Q: What is the target, and where is its site?

A: It is a pseudouridine synthase RsuA/RluA-like domain-containing protein from Prymnesiophyceae, possibly just one domain. The site spans strands, helices and loops. Structures are computed rather than measured, as is every verdict on whether binding rises, falls or holds.

Q: The target is: MAASSSDADPPKRYLALWKEYLTLCSFADAAGGARSRSTLHHLSLPPGLHTVGRLDRDSEGLLLLTDDGAFCHAVLQGGVRKRYLALVFGRPTDESLAAMAAGGLNIRGRLTRPCAVRRIDAASAATAAGAPPDPRLAGARAGGPVTWLEVTLSEGMNRQVRRMTQSAGHKTLRLVRVGVGRLNAEALAAEM

The 90-residue starting minibinder, our first reference, is: VELSVRLFRPFVVPLDDDDPDFVVVPAEVEVRSRDGREPPRRIRLAFLFPVPREEAEEVDGRLREVPLGTTSDRRGLAEVLSELRARLAR

Predicted structure:
């Protein structure tokens, strides 16, 4: 058969995974010696799936998987919004939130785009983020005030939310991606 | 490893304003080692199926007929995906 037929046979596949704390977003066996190997290996997923971007090992939340390269490109480069909940140490001021939202923060040589940043109450955060997987991420044991922030980005630089809150003087204690486009953790939780 | 898959009620969501709708089938997968040396892990996920917006309610109706239940390790997620696709197809 001509080479094009095998590439056009199966319909494209799409999944959303809730990545757990301290797991890696990879199908390949990493040679790093750590037990942080891909959790995807045991799922017997169809061949050819890849993650759409990455979540840090110490982050949680929604991660898309697909074999549709155009879809992957659109999500990563097409301005699709990603919504995060970040538990940060301290009480960021309105001025700090505005500075993060305005864009123009230098993260490893690149400037951030404008984004949305707002405080969110603990009950709303718990509904979307779920129970902390580790006491260190619980907030109640931080030894000082903590604040939940909702950050909505149209880009994805390495550890971007963590670096943004750190530049404002507020270390991120827990980070959860709760939305990719209009897919959101609240809708998933309501059905499960 | 052995897998148990539990499916939950599907729902419809647009990904973006200009994109087709996605039918979302939430699932929970329990992964157990055969020798019991590791505690079971539960993985939350969802199968996503793009559908034309005008067909979303009909497809949602068909998905509500999907039998909910668990499967053994003989039925990895590729097989579950294939069964769901068959129910969505025509």
């Amino acid at each position: 058969m001509a080479a094009s037929s095998s590439d056009a046979d199966p319909p494209k596949r799409y999944l959303a995974l809730w990545k757990e704390y301290l797991t890696l977003c990879s199908f390949a066996d990493a040679a790093g010696g750590a037990r942080s190997r891909s959790t995807l290996h045991h799922l017997s997923l169809p061949p050819g799936l890849h993650t759409v971007g990455r979540l840090d090992r110490d982050s949680e939340g929604l991660l898309l998987l697909t074999d549709d390269g155009a879809f992957c490109h659109a999500v990563l480069q097409g301005g699709v919004r990603k919504r995060y909940l970040a538990l940060v140490f301290g009480r960021p001021t309105d001025e700090s939130l505005a500075a993060m939202a305005a864009g123009g923060l230098n993260i490893r040589g690149r400037l951030t785009r404008p984004c949305a940043v707002r405080r969110i109450d603990a009950a709303s955060a718990a509904t979307a983020a779920g129970a902390p997987p580790d006491p260190r991420l619980a907030g109640a044991r931080a030894g000082g005030p903590v604040t939940w922030l909702e950050v909505t980005l149209s880009e994805g630089m390495n550890r971007q939310v963590r670096r943004m809150t750190q530049s404002a003087g507020h270390k991120t204690l827990r980070l959860v991606r709760v939305g990719v486009g209009r897919l959101n953790a609240e809708a998933l939780a309501a059905e499960m | 490893v052995e897998l148990s898959v539990r499916l939950f009620r599907p729902f419809v969501v647009p990904l973006d304003d200009d994109d087709p709708d996605f039918v979302v089938v939430p699932a929970e997968v329990e992964v157990r080692s055969r020798d019991g040396r590791e505690p079971p892990r539960r993985i939350r996920l969802a199968f996503l199926f793009p559908v034309p917006r005008e067909e979303a309610e009909e497809v949602d109706g068909r998905l509500r007929e999907v039998p909910l239940g668990t499967t053994s390790d003989r039925r990895g997620l590729a097989e579950v995906l294939s069964e769901l696709r068959a129910r969505l197809a025509r």

Swapped residues belong to the binder, and their partners to the target. Take V to A at position 1, P to N at 26 and A to P at 46. V1 touches H42, P26 touches L188 and M192, and A46 hydrogen-bonds backbone to backbone with A16. Gain, loss or no change?

A: A large predicted loss, with no reliable placement of the binder. Proline lacks a backbone NH and may disrupt strand pairing, though no swap is isolated.

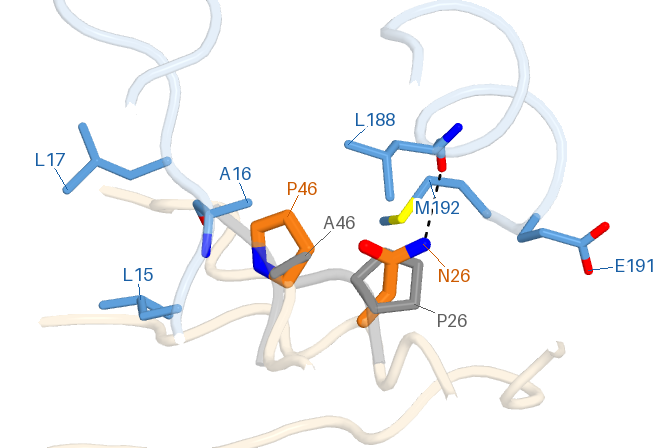
A to P at 46 and P to N at 26 near target A16, L188 and M192, with old side chains gray, new ones orange and target residues blue. In every panel, a dashed line is a polar contact in that particular model; a bond that most other predictions lack is treated as absent in the text.

Q: R44 pairs backbones with W18, touches W18 and M192, and salt-bridges E20. L48 pairs with Y14 and touches Y14 and L15. With R to L at position 44 and L to D at 48, do we lose affinity?

A: Yes, predicted affinity falls sharply, and the pose is uncertain. Aspartate probably suits that hydrophobic patch poorly, but either swap could be responsible.

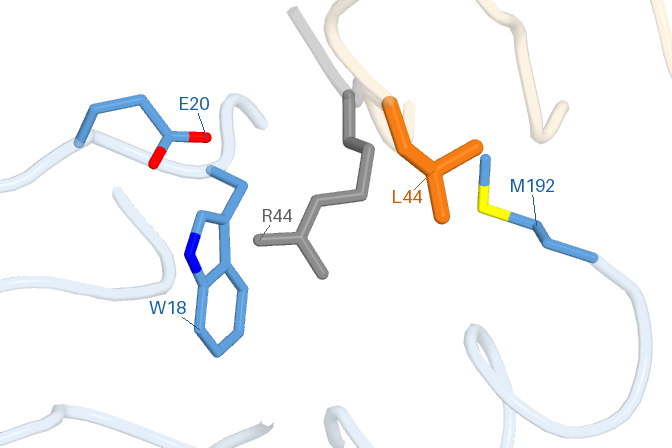
R to L at 44, overlaid on the earlier pose, near target W18, E20 and M192.

Q: R9 grazes E191, V13 touches R182 and L183, and F22 touches Y14 and F71. Your verdict on R to Q at position 9, V to I at 13 and F to I at 22?

A: Neutral; predicted binding is flat. I13 keeps its partners while I22 loses them, and binder R44 loses its salt bridge, suggesting those contacts are dispensable.

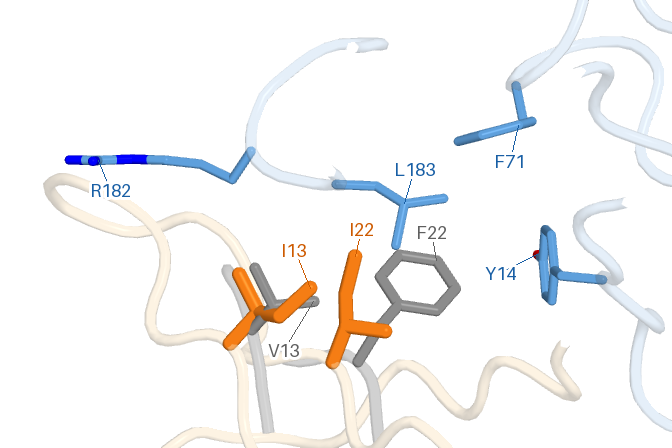
V to I at 13 and F to I at 22 near target Y14, F71, R182 and L183.

Q: L3 touches L43, F47 touches L15, and R44 holds W18, E20 and M192. With L to M at position 3, R to N at 44 and F to K at 47, stronger or weaker?

A: Much weaker, as modelled. N44 keeps its backbone bond but not the salt bridge or W18 packing; M3 and K47 only graze the target. Lost hydrophobic packing is a plausible cause.

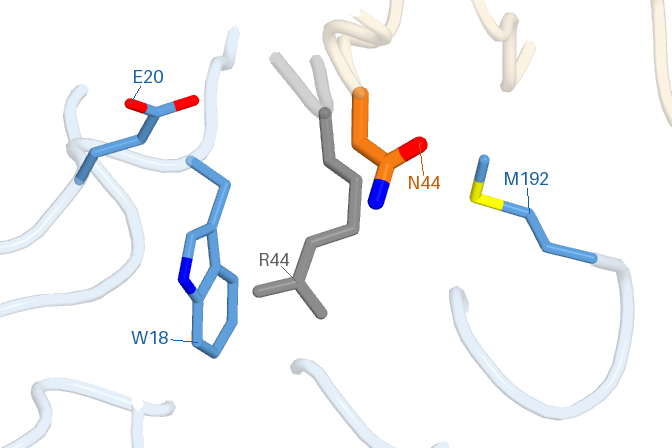
R to N at 44 near target W18, E20 and M192.

Q: E28 brushes M192, and helical L81 touches R13. Does E to Q at position 28 with L to D at 81 outperform the reference?

A: Yes, it is predicted to, and becomes the reference. Q28 still only brushes M192, while D81 salt-bridges R13. That charge pairing is the likelier explanation.

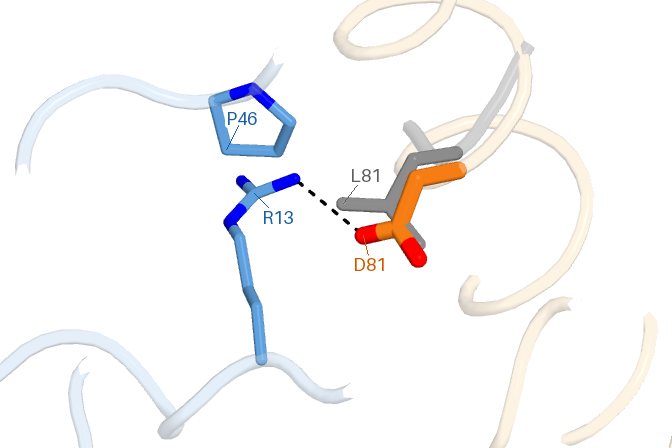
L to D at 81 near target R13 and P46.

Q: F11 touches A187, L188 and E191, binder L15 grazes R182, and I43 touches L43. Assess F to L at position 11, L to R at 15 and I to W at 43.

A: Predicted affinity holds. L11 loses contact and R15 remains peripheral, but the large W43 reaches L17, T23, L40, H42 and L43, perhaps compensating. The reference stays.

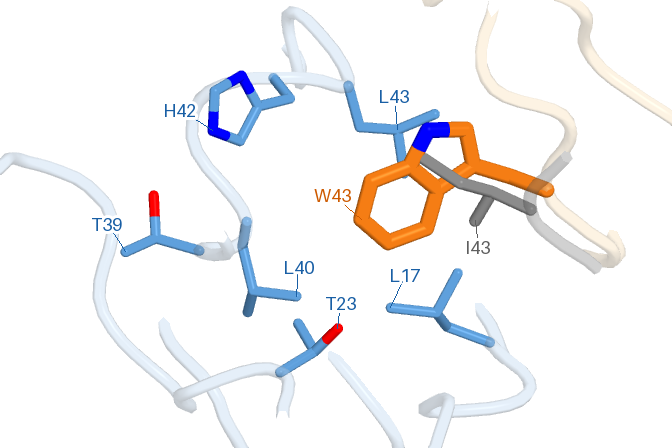
I to W at 43 near target L17, T23, L40, H42 and L43.

Q: P50 touches Y14. L77 touches L43 and L45, with backbone bonds to L43 and S44. Gain, loss or no change from P to A at position 50 and L to P at 77?

A: No predicted change. P77 loses the backbone bonds, but both positions keep their packing, which may be enough.

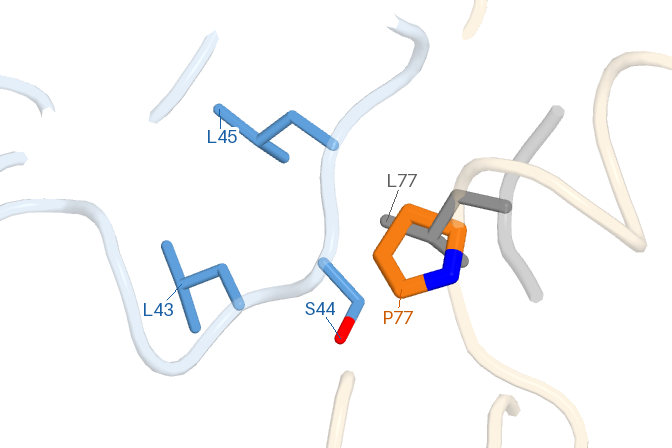
L to P at 77 near target L43, S44 and L45.

Q: R9 touches E191, and binder L45 touches L17. With R to E at position 9 and L to P at 45, do we lose affinity?

A: Yes, the predicted fall is large. P45 still touches L17, but neighbouring binder R44 loses W18 and E20. Proline probably distorts the strand, and E9 may repel E191.

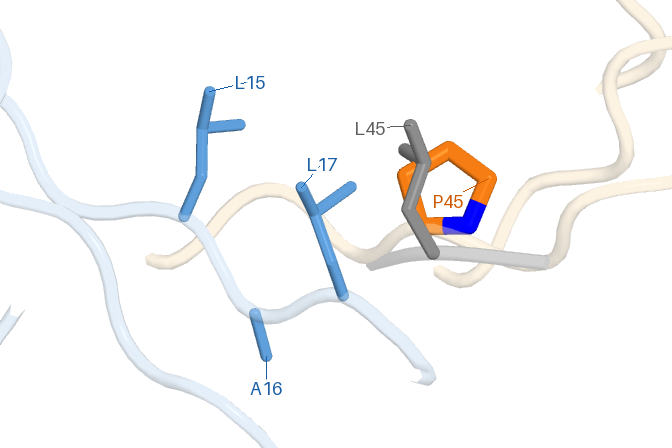
L to P at 45 near target L15, A16 and L17.

Q: A46 pairs with A16, while A78 bonds to the S44 backbone and touches P46. Your verdict on A to M at position 46 and A to L at 78?

A: Unfavourable; predicted binding goes down. M46 adds packing on A16 and L188, and L78 reaches R13 but loses S44. Binder F11 loses L188, so the extra bulk may crowd the interface.

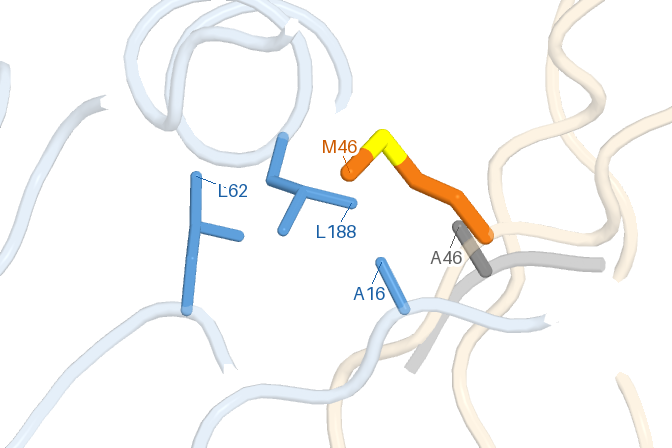
A to M at 46 near target A16, L62 and L188.

Q: F8 touches E191 and M192, R44 holds W18 and E20, and D81 holds R13. With F to Q at position 8, R to T at 44 and D to G at 81, stronger or weaker?

A: Weaker in the prediction. Q8 barely makes contact, T44 keeps its backbone bond but packs on L188 instead, and G81 loses R13. Any of these could contribute.

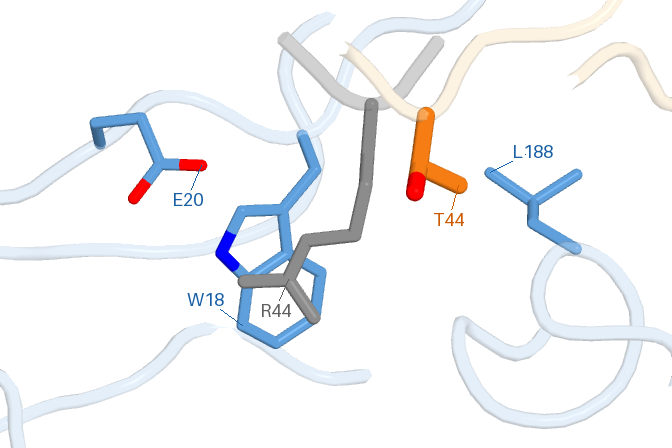
R to T at 44 near target W18, E20 and L188.

Q: V13 touches R182, F47 touches L15, and A78 holds S44 and P46. Does V to A at position 13, F to P at 47 and A to M at 78 outperform the reference?

A: No, it is predicted to underperform badly. A13 loses contact, M78 loses S44, and P47 still touches L15. Proline in the pairing strand is again a suspect.

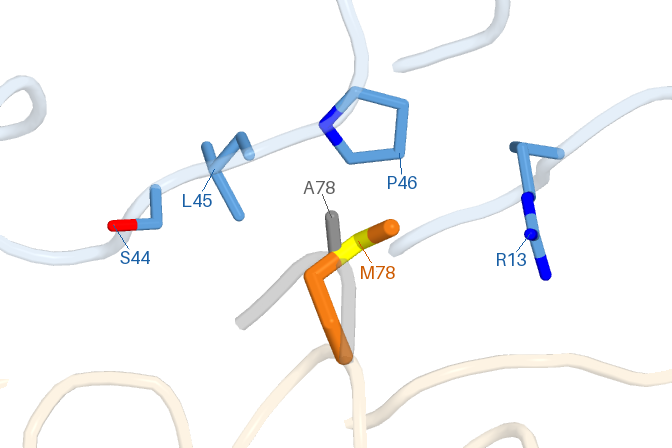
A to M at 78 near target R13, S44, L45 and P46.

Q: F11 touches A187, L188 and E191, R42 grazes E20, and R85 touches P11 and bonds to K12, near the like-charged R13. Assess F to L at position 11, R to V at 42 and R to T at 85.

A: Expected to lose affinity. L11 keeps only A187, V42 still grazes E20, and T85 loses contact. Leucine at 11 was tolerated alongside binder W43, so these losses may simply go uncompensated.

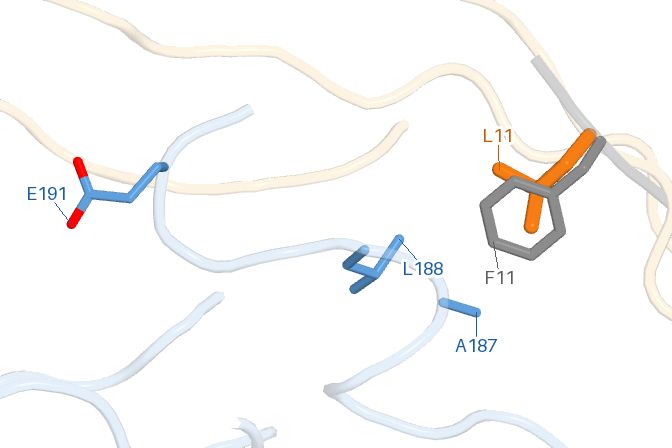
F to L at 11 near target A187, L188 and E191.

Q: V24 touches L183, Q28 brushes M192, and I43 touches L43. Gain, loss or no change from V to I at position 24, Q to A at 28 and I to V at 43?

A: A predicted loss. V43 keeps L43, but I24 only grazes L183, A28 brushes E191, and binder F8 and F11 shed contacts. Why such mild swaps do this is unclear.

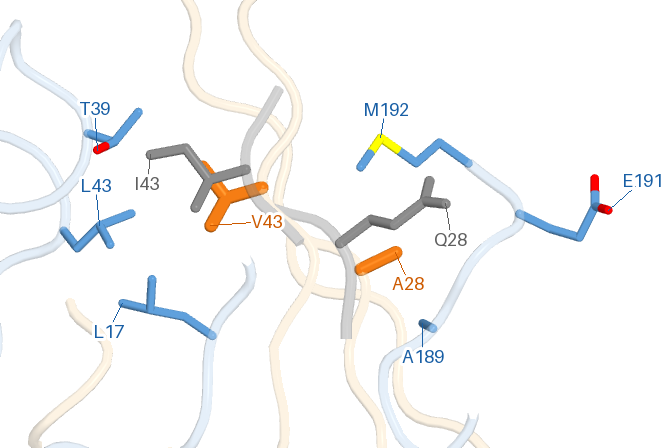
I to V at 43 and Q to A at 28 near target L17, L43, E191 and M192.

Q: R9 touches E191, F11 touches A187, L188 and E191, and L48 holds Y14 and L15. With R to K at position 9, F to T at 11 and L to Q at 48, do we lose affinity?

A: Yes, predicted affinity falls steeply. K9 only grazes E191, T11 loses contact, and Q48 keeps Y14 but trades L15 for L183. Polar side chains probably serve these hydrophobic patches poorly.

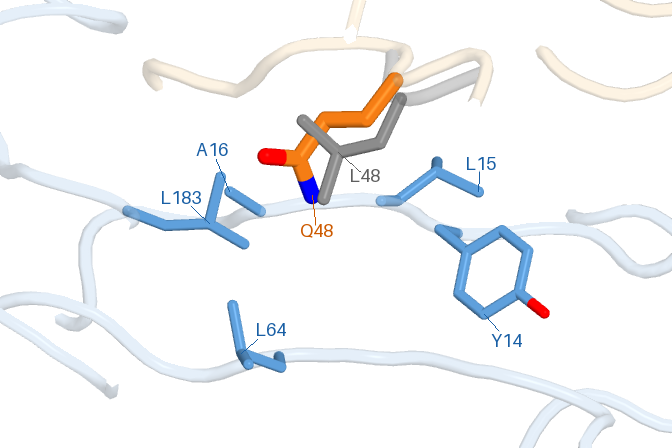
L to Q at 48 near target Y14, L15 and L183.

Q: Binder L15 grazes R182, while V12 and D73 have no steady partners. Your verdict on V to I at position 12, L to F at 15 and D to S at 73?

A: Favourable; predicted binding goes up, making this the reference. F15 nestles among L64, F71, V75, V80, V180, G181 and L183, and binder residues 14 to 16 hydrogen-bond with R182. I12 and S73 lack steady contacts, so the ring filling a hydrophobic pocket is the likely reason.

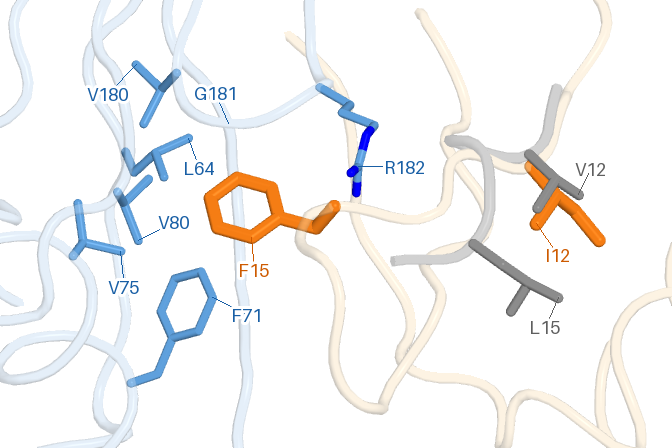
L to F at 15 and V to I at 12, with the old binder overlaid on the new pose, near target L64, F71, V75 and V180.

Q: F8 touches E191 and M192, and F15 fills that pocket. With F to P at position 8 and F to L at 15, stronger or weaker?

A: Far weaker, as computed. P8 loses M192, and binder L15 only skims R182 and L183. Leucine seems unable to anchor the loop, though proline may add to the cost.

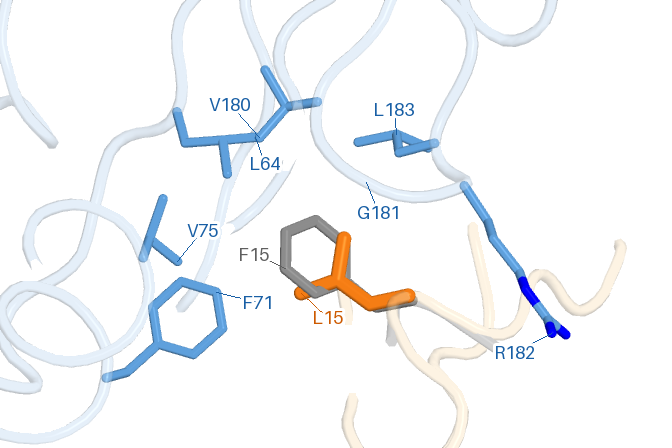
F to L at 15 near target L64, F71, V75 and R182.

Q: From those same contacts, with P50 touching Y14, does F to R at position 8, F to L at 15 and P to R at 50 outperform the reference?

A: No, it is predicted to underperform. R8 salt-bridges E191 and R50 salt-bridges D68, which apparently cannot make up for the vacated pocket and lost M192 contact.

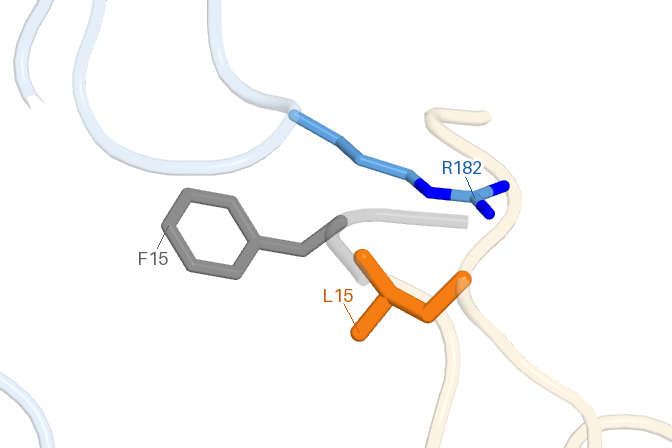
F to L at 15, with the old binder overlaid on the new pose, near target R182.

Q: V1 touches H42, F15 occupies the pocket, and R41 grazes T23 and T39. Assess V to M at position 1, F to V at 15 and R to E at 41.

A: Expected to lose affinity. M1 keeps H42, E41 has no steady partner, and V15 merely brushes R182. The empty pocket is again the likely cause.

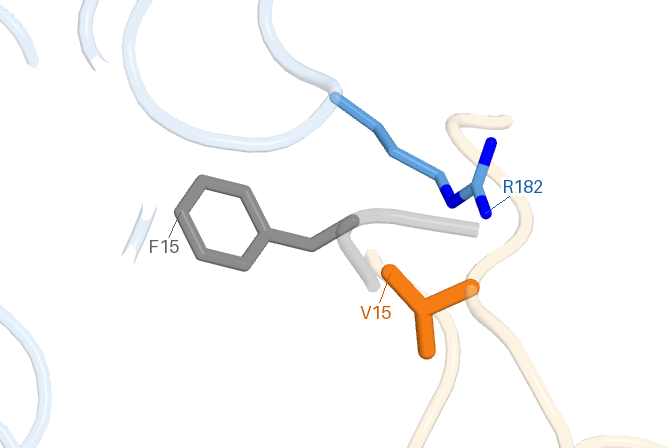
F to V at 15, with the old binder overlaid on the new pose, near target R182.

Q: Which design is best overall?

A: The reference carrying binder I12, F15, Q28, S73 and D81. It is predicted to bind better than the start, with a confidently modelled interface.

Its sequence is: VELSVRLFRPFIVPFDDDDPDFVVVPAQVEVRSRDGREPPRRIRLAFLFPVPREEAEEVDGRLREVPLGTTSSRRGLAEVDSELRARLAR

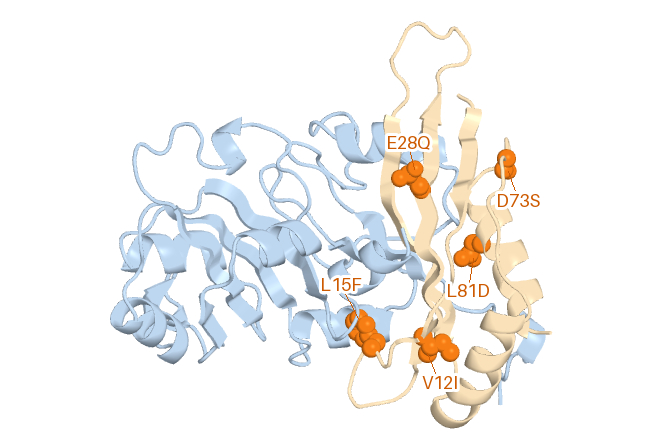
The final complex, with the target pale blue, the binder pale orange and side chains changed from the start as orange spheres.

Q: What does this target want from a binder?

A: The predictions favour an unbroken strand at binder positions 44 to 48, pairing with target W18, A16 and Y14. It does best with arginine at 44, alanine at 46 and hydrophobic side chains at 45, 47 and 48. They also favour phenylalanine at 15 for the pocket by target F71, aromatics at 8 and 11 against the target's 187 to 192 stretch, and aspartate at 81 facing target R13.

They disfavour proline in the pairing strand, polar residues at 47 or 48, bulk at 46 or 78, and smaller side chains at 15. Since swaps always come in groups, each preference is an inference.